# Reading a minibinder's interface with yeast Nup53

The binder covers a largely hydrophobic stretch of β-sheet, and the loops around it, on the Nup35-type RRM domain of the *Saccharomyces cerevisiae* nucleoporin Nup53. All structures and binding effects described here are computed predictions, and none has been measured.

Target sequence: NWDDHAIIIFGYPETIANSIILHFANFGEILEDFRVIKDFKKLNSKNMSKSPSLTAQKYPIYTGDGWVKLTYKSELSKSRALQENGIIMNGTLIGCVSYSPAALKQ

Starting binder, 76 residues: MDREVELEILRIIAEARIALLEKLVKALKVQGSPDAKEFLRFFEKEIEDAKDDIREYIRVLSRLRREALEILEKHA

Predicted complex (target, then binder):
Amino acid sequence: NWDDHAIIIFGYPETIANSIILHFANFGEILEDFRVIKDFKKLNSKNMSKSPSLTAQKYPIYTGDGWVKLTYKSELSKSRALQENGIIMNGTLIGCVSYSPAALKQ
Amino acid sequence: MDREVELEILRIIAEARIALLEKLVKALKVQGSPDAKEFLRFFEKEIEDAKDDIREYIRVLSRLRREALEILEKHA
Repeated sequence: NWDDHAIIIFGYPETIANSIILHFANFGEILEDFRVIKDFKKLNSKNMSKSPSLTAQKYPIYTGDGWVKLTYKSELSKSRALQENGIIMNGTLIGCVSYSPAALKQ
Repeated sequence: MDREVELEILRIIAEARIALLEKLVKALKVQGSPDAKEFLRFFEKEIEDAKDDIREYIRVLSRLRREALEILEKHA
């Protein structure tokens, strides 16, 4: 359970970032608390973290223009989310791949 | 946000984007439609831009890692 079940979602215009996160939250509980970021404070998903101050230290948020890292609690949820690679949302090709940090390869 | 982690994520994105775009380019070339010519040119340019991005991310990551090793050697 200490394994990161993380993915990177990319390729979307930043204007729909909230919709992207809500869509992927349907696959399972997401460990990062995106509600601490002003642009995402209005997220209302039952799969978001319930303890935001504790999760910020353990699962820091990595996001930028048109991409975001999501960490699932469950490997099953991550596997379901990875099947979304190549979908089209709002006319945009969305990528979704497993996160494997290169720093672990030293 | 950790700069090294951000750069690693950006490299992963660029690699994954190339994989998706190459799949699209292959599908369009098999189709052979003359209407696809502008899409092919656009996607092939996007692939080359992503390859340039990967080279830059690797260069910066290598520099950051060398600098970190220098600090560790000075404090060993």

The target's strands present Ile8, Phe10, Trp67, Lys69, Leu93 and Val97, while its loops add Gly11, Tyr62 and Tyr99. The helical binder lays its first helix across this surface. Each mutant is made from, and compared with, the best design so far, called the parent.

## 1. E15M, R17Q, K45E

This mutant comes out about level with the parent in the prediction. Binder Gln17 rests against target Phe10, which Arg17 only grazes, but binder Leu20 leaves that ring. Positions 15 and 45 make no lasting contact before or after.

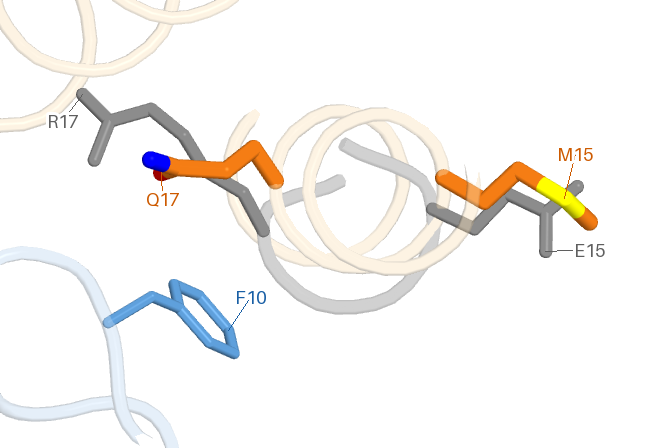
R17Q and E15M with target Phe10; old side chains are gray, new ones orange and target residues blue. These views use one predicted model apiece and draw its polar contacts as dashes; the discussion ignores those that don't recur across predictions.

## 2. E8Y, A16L, L20Y

The prediction puts this mutant behind. Binder Tyr8 lies along the target from Tyr99 to Leu104 and hydrogen-bonds to the Ser100 backbone, where Glu8 only brushes Ala102. Leu16 keeps alanine's partners, but Tyr20 loses target Phe10 and binder Ile12 loses target Tyr99. The added contact at the rim may not repay these hydrophobic losses.

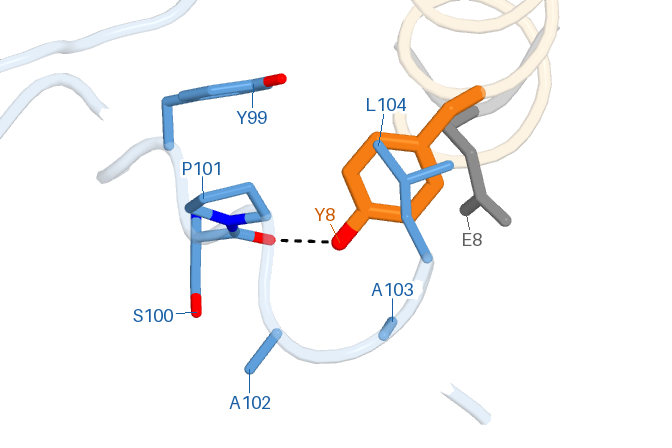
E8Y with the target segment from Tyr99 to Leu104.

## 3. M1Y, I9F

This pair also comes out behind. Binder Tyr1 stays on target Tyr62 and adds a hydrogen bond to the Thr63 backbone. Phe9 keeps isoleucine's target neighbors, Ile8, Tyr62, Trp67 and Tyr99, and reaches Lys69 and Leu104. However, the binder shifts, and its Ile12 and Leu20 lose their aromatic partners. The ring may be too bulky to fit without moving the helix.

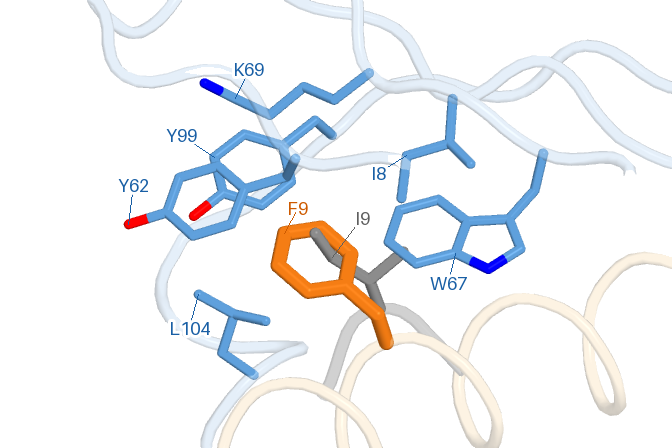
I9F among target Ile8, Tyr62, Trp67, Lys69, Tyr99 and Leu104.

## 4. M1E, V5M, A16W

Here the mutant falls far behind in the prediction. In the parent, Met1 and Val5 lean on target Tyr62, and Ala16 sits against target Phe10 and Val97. The mutant cannot be placed reliably, so its contacts are unknown. Crowding by tryptophan is plausible, though the other mutations may contribute.

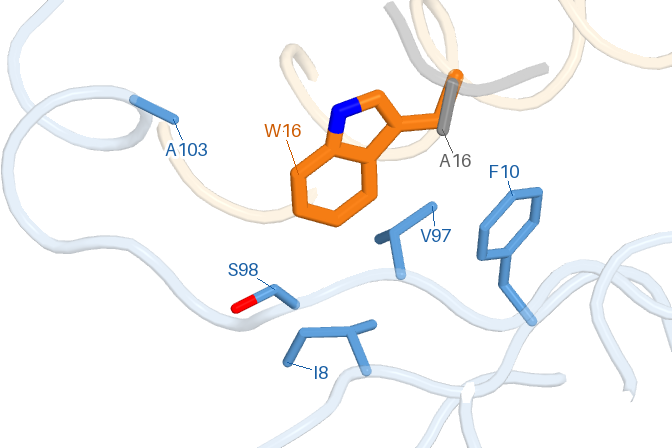
A16W with target Ile8, Phe10 and Val97.

## 5. V5M, L10V

These mutations come out far behind the parent. Binder Met5 extends beyond target Tyr62 to Trp2, Lys69 and Tyr99, while binder Met1 and Ile9 lose Tyr62. The shorter Val10 no longer reaches target Trp67. Either the uncovered tryptophan or the rearrangement around the tyrosine could be responsible.

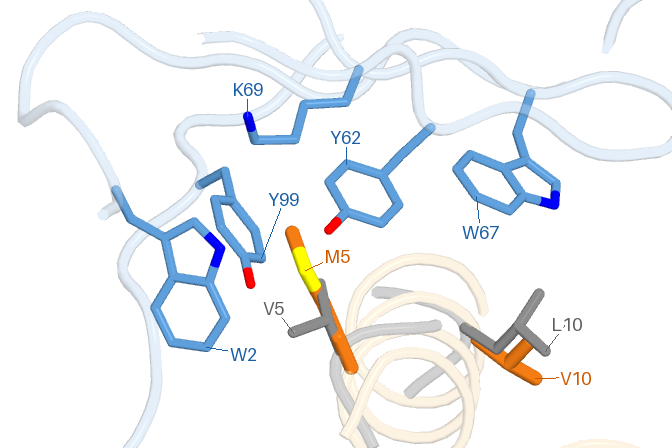
V5M and L10V with target Trp2, Tyr62, Trp67, Lys69 and Tyr99.

## 6. I13V, R17E, R41K

The mutant edges slightly ahead in the prediction and becomes the parent. Binder Val13 keeps target Phe10 but gives up Ile8 and Trp67. Glu17 settles against Phe10, probably through its methylene groups, and Lys41 on helix 2 stays clear of the target. Binder Glu8 gains a hydrogen bond to target Tyr99, and Ile9 reaches target Lys69. No single mutation can take the credit.

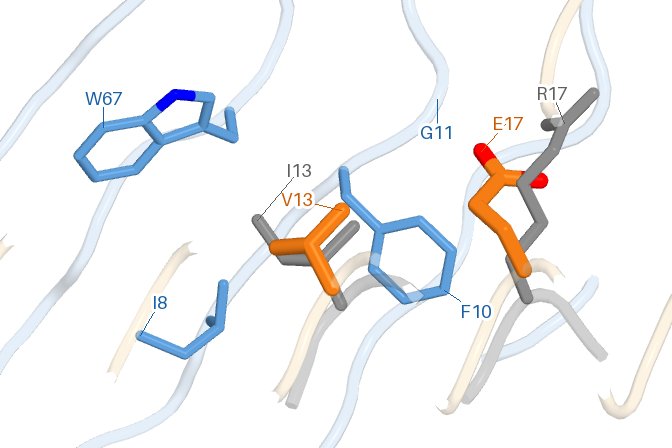
I13V and R17E with target Ile8, Phe10, Gly11 and Trp67.

## 7. V5E, A16G, H75N

The predicted result is essentially a tie, so the parent stays. Where binder Val5 simply touches target Tyr62, Glu5 hydrogen-bonds to Tyr62 and Tyr99 and forms a salt bridge with Lys69. It also nears the like-charged target Asp3, and binder Glu8 loses Tyr99, so gains and costs may cancel. Gly16 only grazes target Phe10, and position 75 lies outside the interface.

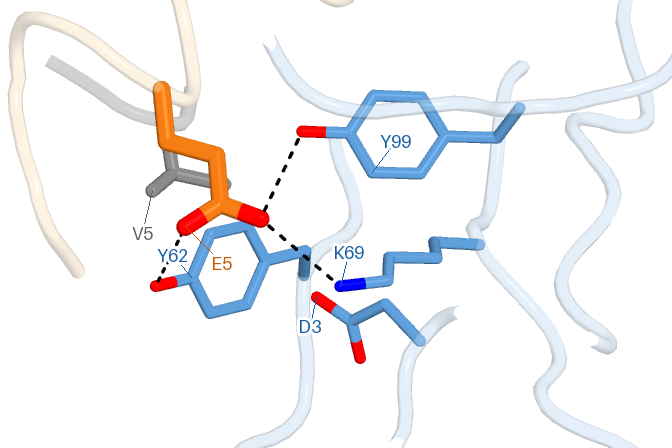
V5E with target Asp3, Tyr62, Lys69 and Tyr99.

## 8. L20V, R65L

This pair finishes about even with the parent. The shorter binder Val20 loses target Phe10 and only brushes Leu93. On helix 3, Leu65 drops arginine's faint contact with target Gly11 and Leu93. A new salt bridge from binder Arg59 to target Asp65 may offset these losses.

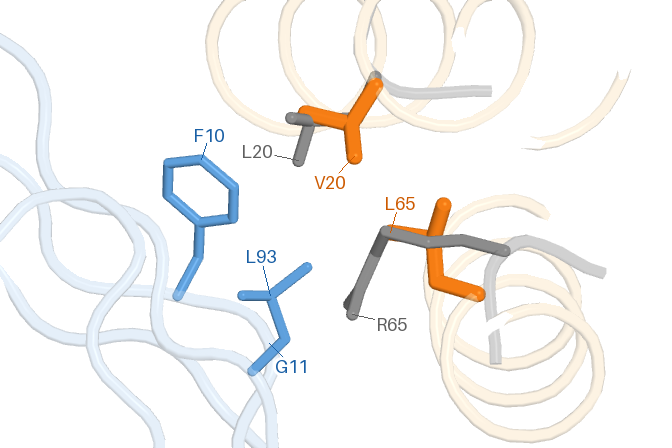
L20V and R65L with target Phe10, Gly11 and Leu93.

## 9. V5Q, R65F

The prediction places this mutant far behind. Binder Gln5 hydrogen-bonds to target Tyr62 and Tyr99, and Phe65 lies against target Leu93, which arginine hardly reaches. Binder Glu8 again loses Tyr99, and neutral glutamine offers no salt bridge in return. That may contribute, but the contacts do not explain so large a drop.

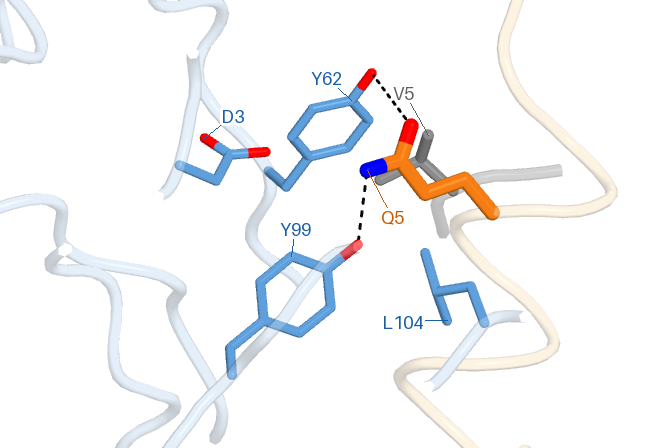
V5Q with target Asp3, Tyr62, Tyr99 and Leu104.

## 10. V5E, I18K, H75N

Mutant and parent come out roughly level. Binder Glu5 repeats its earlier trade, bonding to target Tyr62, Tyr99 and Lys69 while sitting near Asp3, as binder Glu8 lets go of Tyr99. Positions 18 and 75 form no stable contact with either side chain.

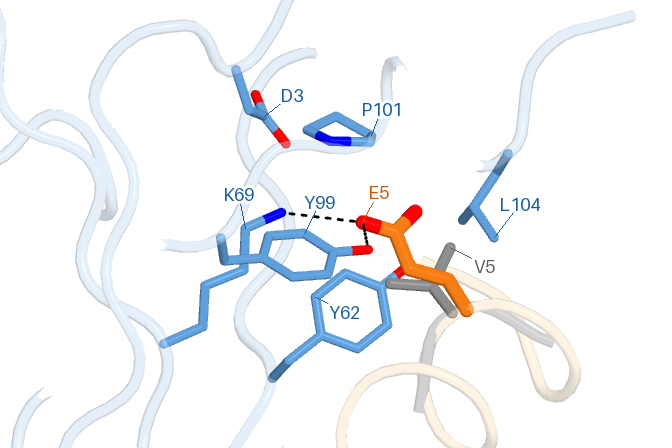
V5E with target Asp3, Tyr62, Lys69, Tyr99, Pro101 and Leu104.

## 11. I18K, D52G, R65K

This mutant comes out ahead in the prediction, and all three mutations are carried forward. Binder Lys65 turns arginine's glancing contact into packing against target Leu93 and a hydrogen bond to its backbone. Lysine suits such a site, with a nonpolar stem for the leucine and an amine for a carbonyl. Binder Val13 also gains target Trp67. Lys65 is the most direct explanation, although Lys18 and the loop residue Gly52, both off the interface, could act through the binder's fold.

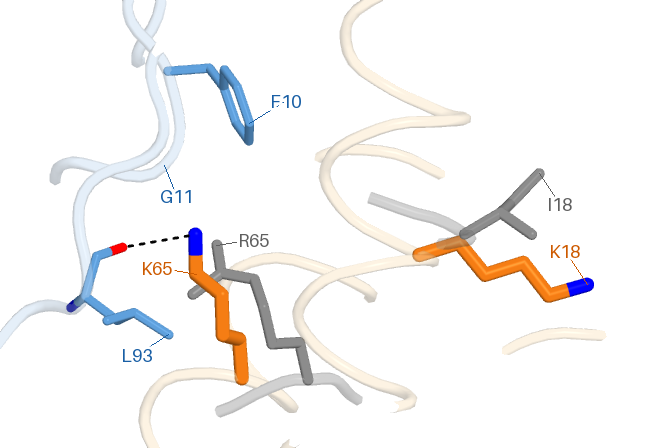
R65K and I18K with target Phe10, Gly11 and Leu93.

## 12. V5W, S62N, L69I

The prediction shows little change from the new parent. Binder Trp5 spreads over target Tyr62, Lys69 and Tyr99. On helix 3, Asn62 closes on target Gly11, and position 69 exchanges target Ile88 for Thr92 and Leu93. Meanwhile binder Met1 and Asp2 leave target Tyr62 and Glu8 loses its hydrogen bond to target Tyr99, so the new contacts seem merely to replace old ones.

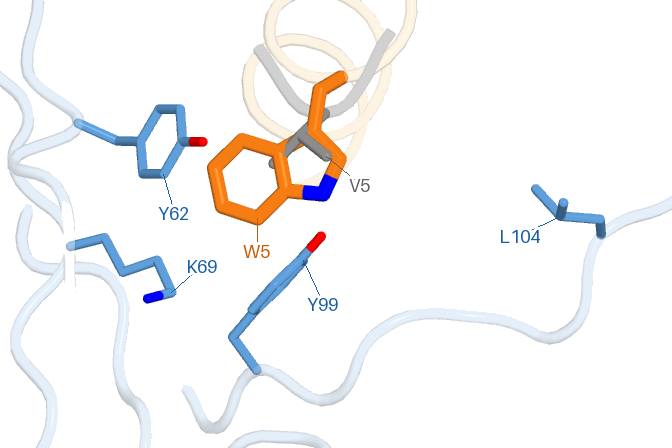
V5W with target Tyr62, Lys69, Tyr99 and Leu104.

## 13. M1N, I9L, K65L

This combination lands far behind in the prediction. Binder Asn1 loses methionine's contact with target Tyr62, while Leu9 keeps the same partners as isoleucine. Leu65 has no amine to donate a hydrogen bond and leaves target Leu93. Loosening both ends of the interface is a likely cause, though the altered branching at position 9 may matter too.

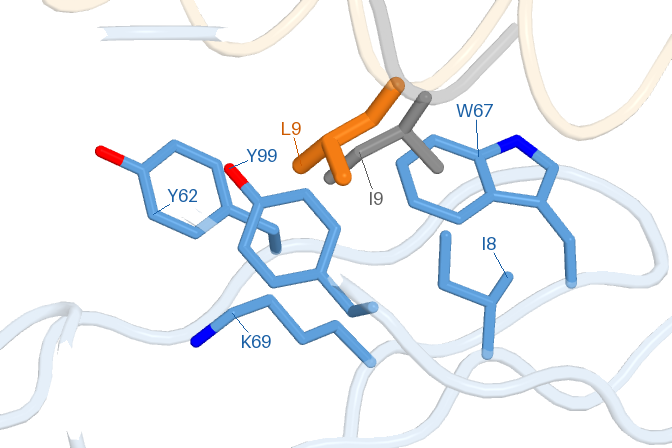
I9L among target Ile8, Tyr62, Trp67, Lys69 and Tyr99.

## 14. V13Y, E17M

The mutant comes out far behind the parent. Binder Tyr13 still meets target Phe10 and Trp67, and Met17 still meets Phe10. Elsewhere, binder Leu20 loses Phe10 and Glu8 no longer lies against target Tyr99. Tyrosine may prop the helix away from the sheet, but the modest contact changes leave this uncertain.

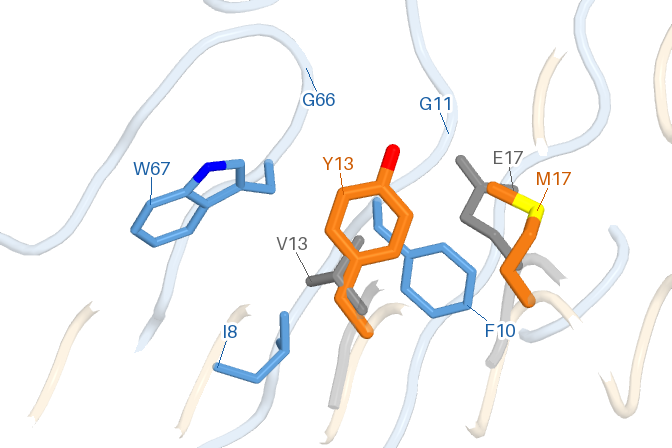
V13Y and E17M with target Ile8, Phe10 and Trp67.

## 15. V5D, A16I, E17I

These mutations also trail far behind in the prediction. The short, charged binder Asp5 nearly loses target Tyr62. Ile16 adds target Ile8 and Val97 to alanine's contact with Phe10, and Ile17 stays on that ring. The binder shifts, losing contacts made by its Asp2, Glu6 and Glu8. As in mutants 2 and 4, a larger residue at position 16 accompanies a setback, which suggests limited room.

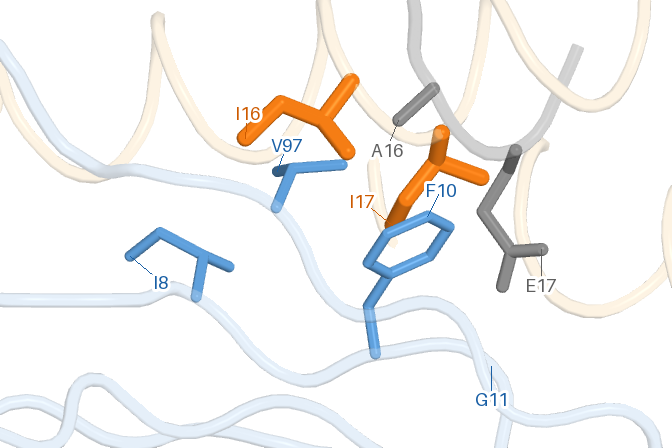
A16I and E17I with target Ile8, Phe10, Gly11 and Val97.

## 16. A16G, A19R

This pair comes out slightly ahead and becomes the parent. Binder Gly16 retains only a trace of alanine's contact with target Phe10, and Arg19, like Ala19, has no stable partner. Binder Ile12 now reaches target Ile8, and Lys65 adds a hydrogen bond to the target's Gly11 backbone. Glycine usually costs helix stability, but here it may let the binder settle closer. Its own effect is uncertain, since mutant 7 also carries A16G and only ties.

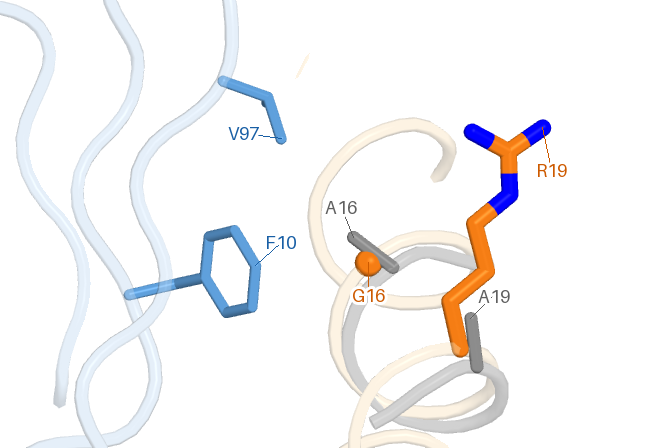
A16G and A19R with target Phe10 and Val97.

## 17. V5E, E8Q, V13I

The prediction is about unchanged, and the parent is kept. Binder Glu5 trades target Tyr62 for a hydrogen bond to Tyr99 and a salt bridge with Lys105. Gln8 touches target Tyr99 and Leu104 without glutamate's hydrogen bond, and Ile13 regains target Ile8. Binder Asp2 and Glu6 lose target Tyr62 and Trp67, respectively, which may balance the gains.

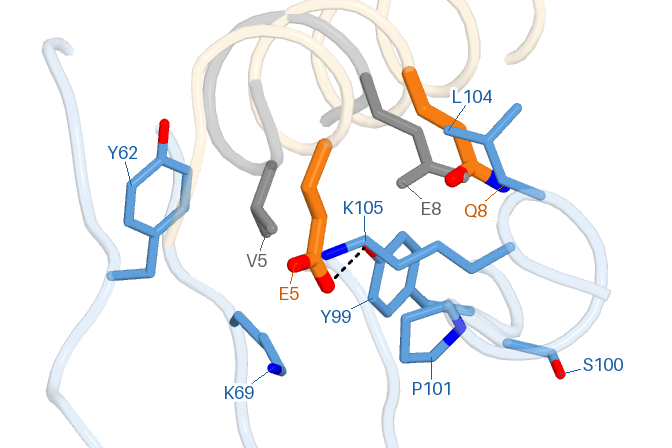
E8Q and V5E with target Tyr62, Lys69, Tyr99, Leu104 and Lys105.

## What this target wants from a binder

The best design is mutant 16, which carries I13V, A16G, R17E, I18K, A19R, R41K, D52G and R65K. It comes out far ahead of the start in the prediction, with a confidently modelled interface.

Final sequence: MDREVELEILRIVAEGEKRLLEKLVKALKVQGSPDAKEFLKFFEKEIEDAKGDIREYIRVLSRLKREALEILEKHA

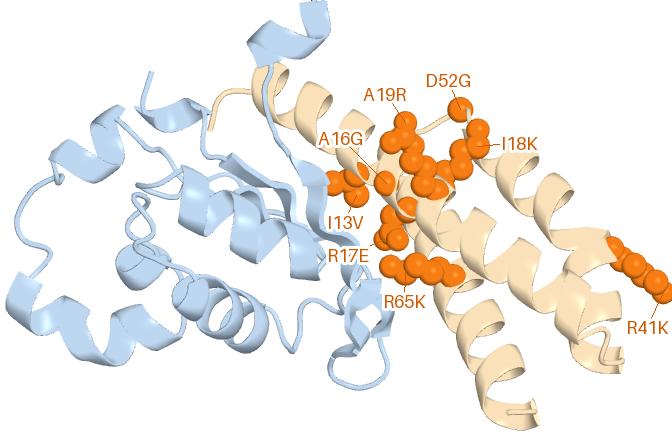
The final complex, with the target pale blue, the binder pale orange and side chains that differ from the start as orange spheres.

Because the mutations come in groups, preferences at single positions are inferences. The predictions favor a first helix that meets the target's aromatic rings with medium-sized aliphatic side chains. Binder Ile9 sits at the center, among target Ile8, Tyr62, Trp67, Lys69 and Tyr99. Around it, binder Met1 and Val5 cover target Tyr62, Leu10 covers target Trp67, and Ile12 spans target Ile8 and Tyr99. Binder Val13, Glu17 and Leu20 meet target Phe10, with Leu20 and Leu24 also on target Leu93. Position 13 appears to accept valine or isoleucine, and position 16 glycine or alanine.

At the edges, the predictions favor hydrogen bonds from the binder's Asp2 backbone to target Tyr62, from Glu8 to target Tyr99, and from Lys65 to the target backbone at Gly11 and Leu93. Binder position 5 tolerates glutamate or tryptophan without evident gain, whereas mutants with methionine, glutamine or aspartate there fall far behind.

The predictions disfavor designs with bulk at binder position 16 or aromatic rings at 9 and 13, as well as those that shorten Leu10 or give up Met1 and Lys65 together. On this surface, they favor side chains that fit without displacing their neighbors over those that simply touch more of the target.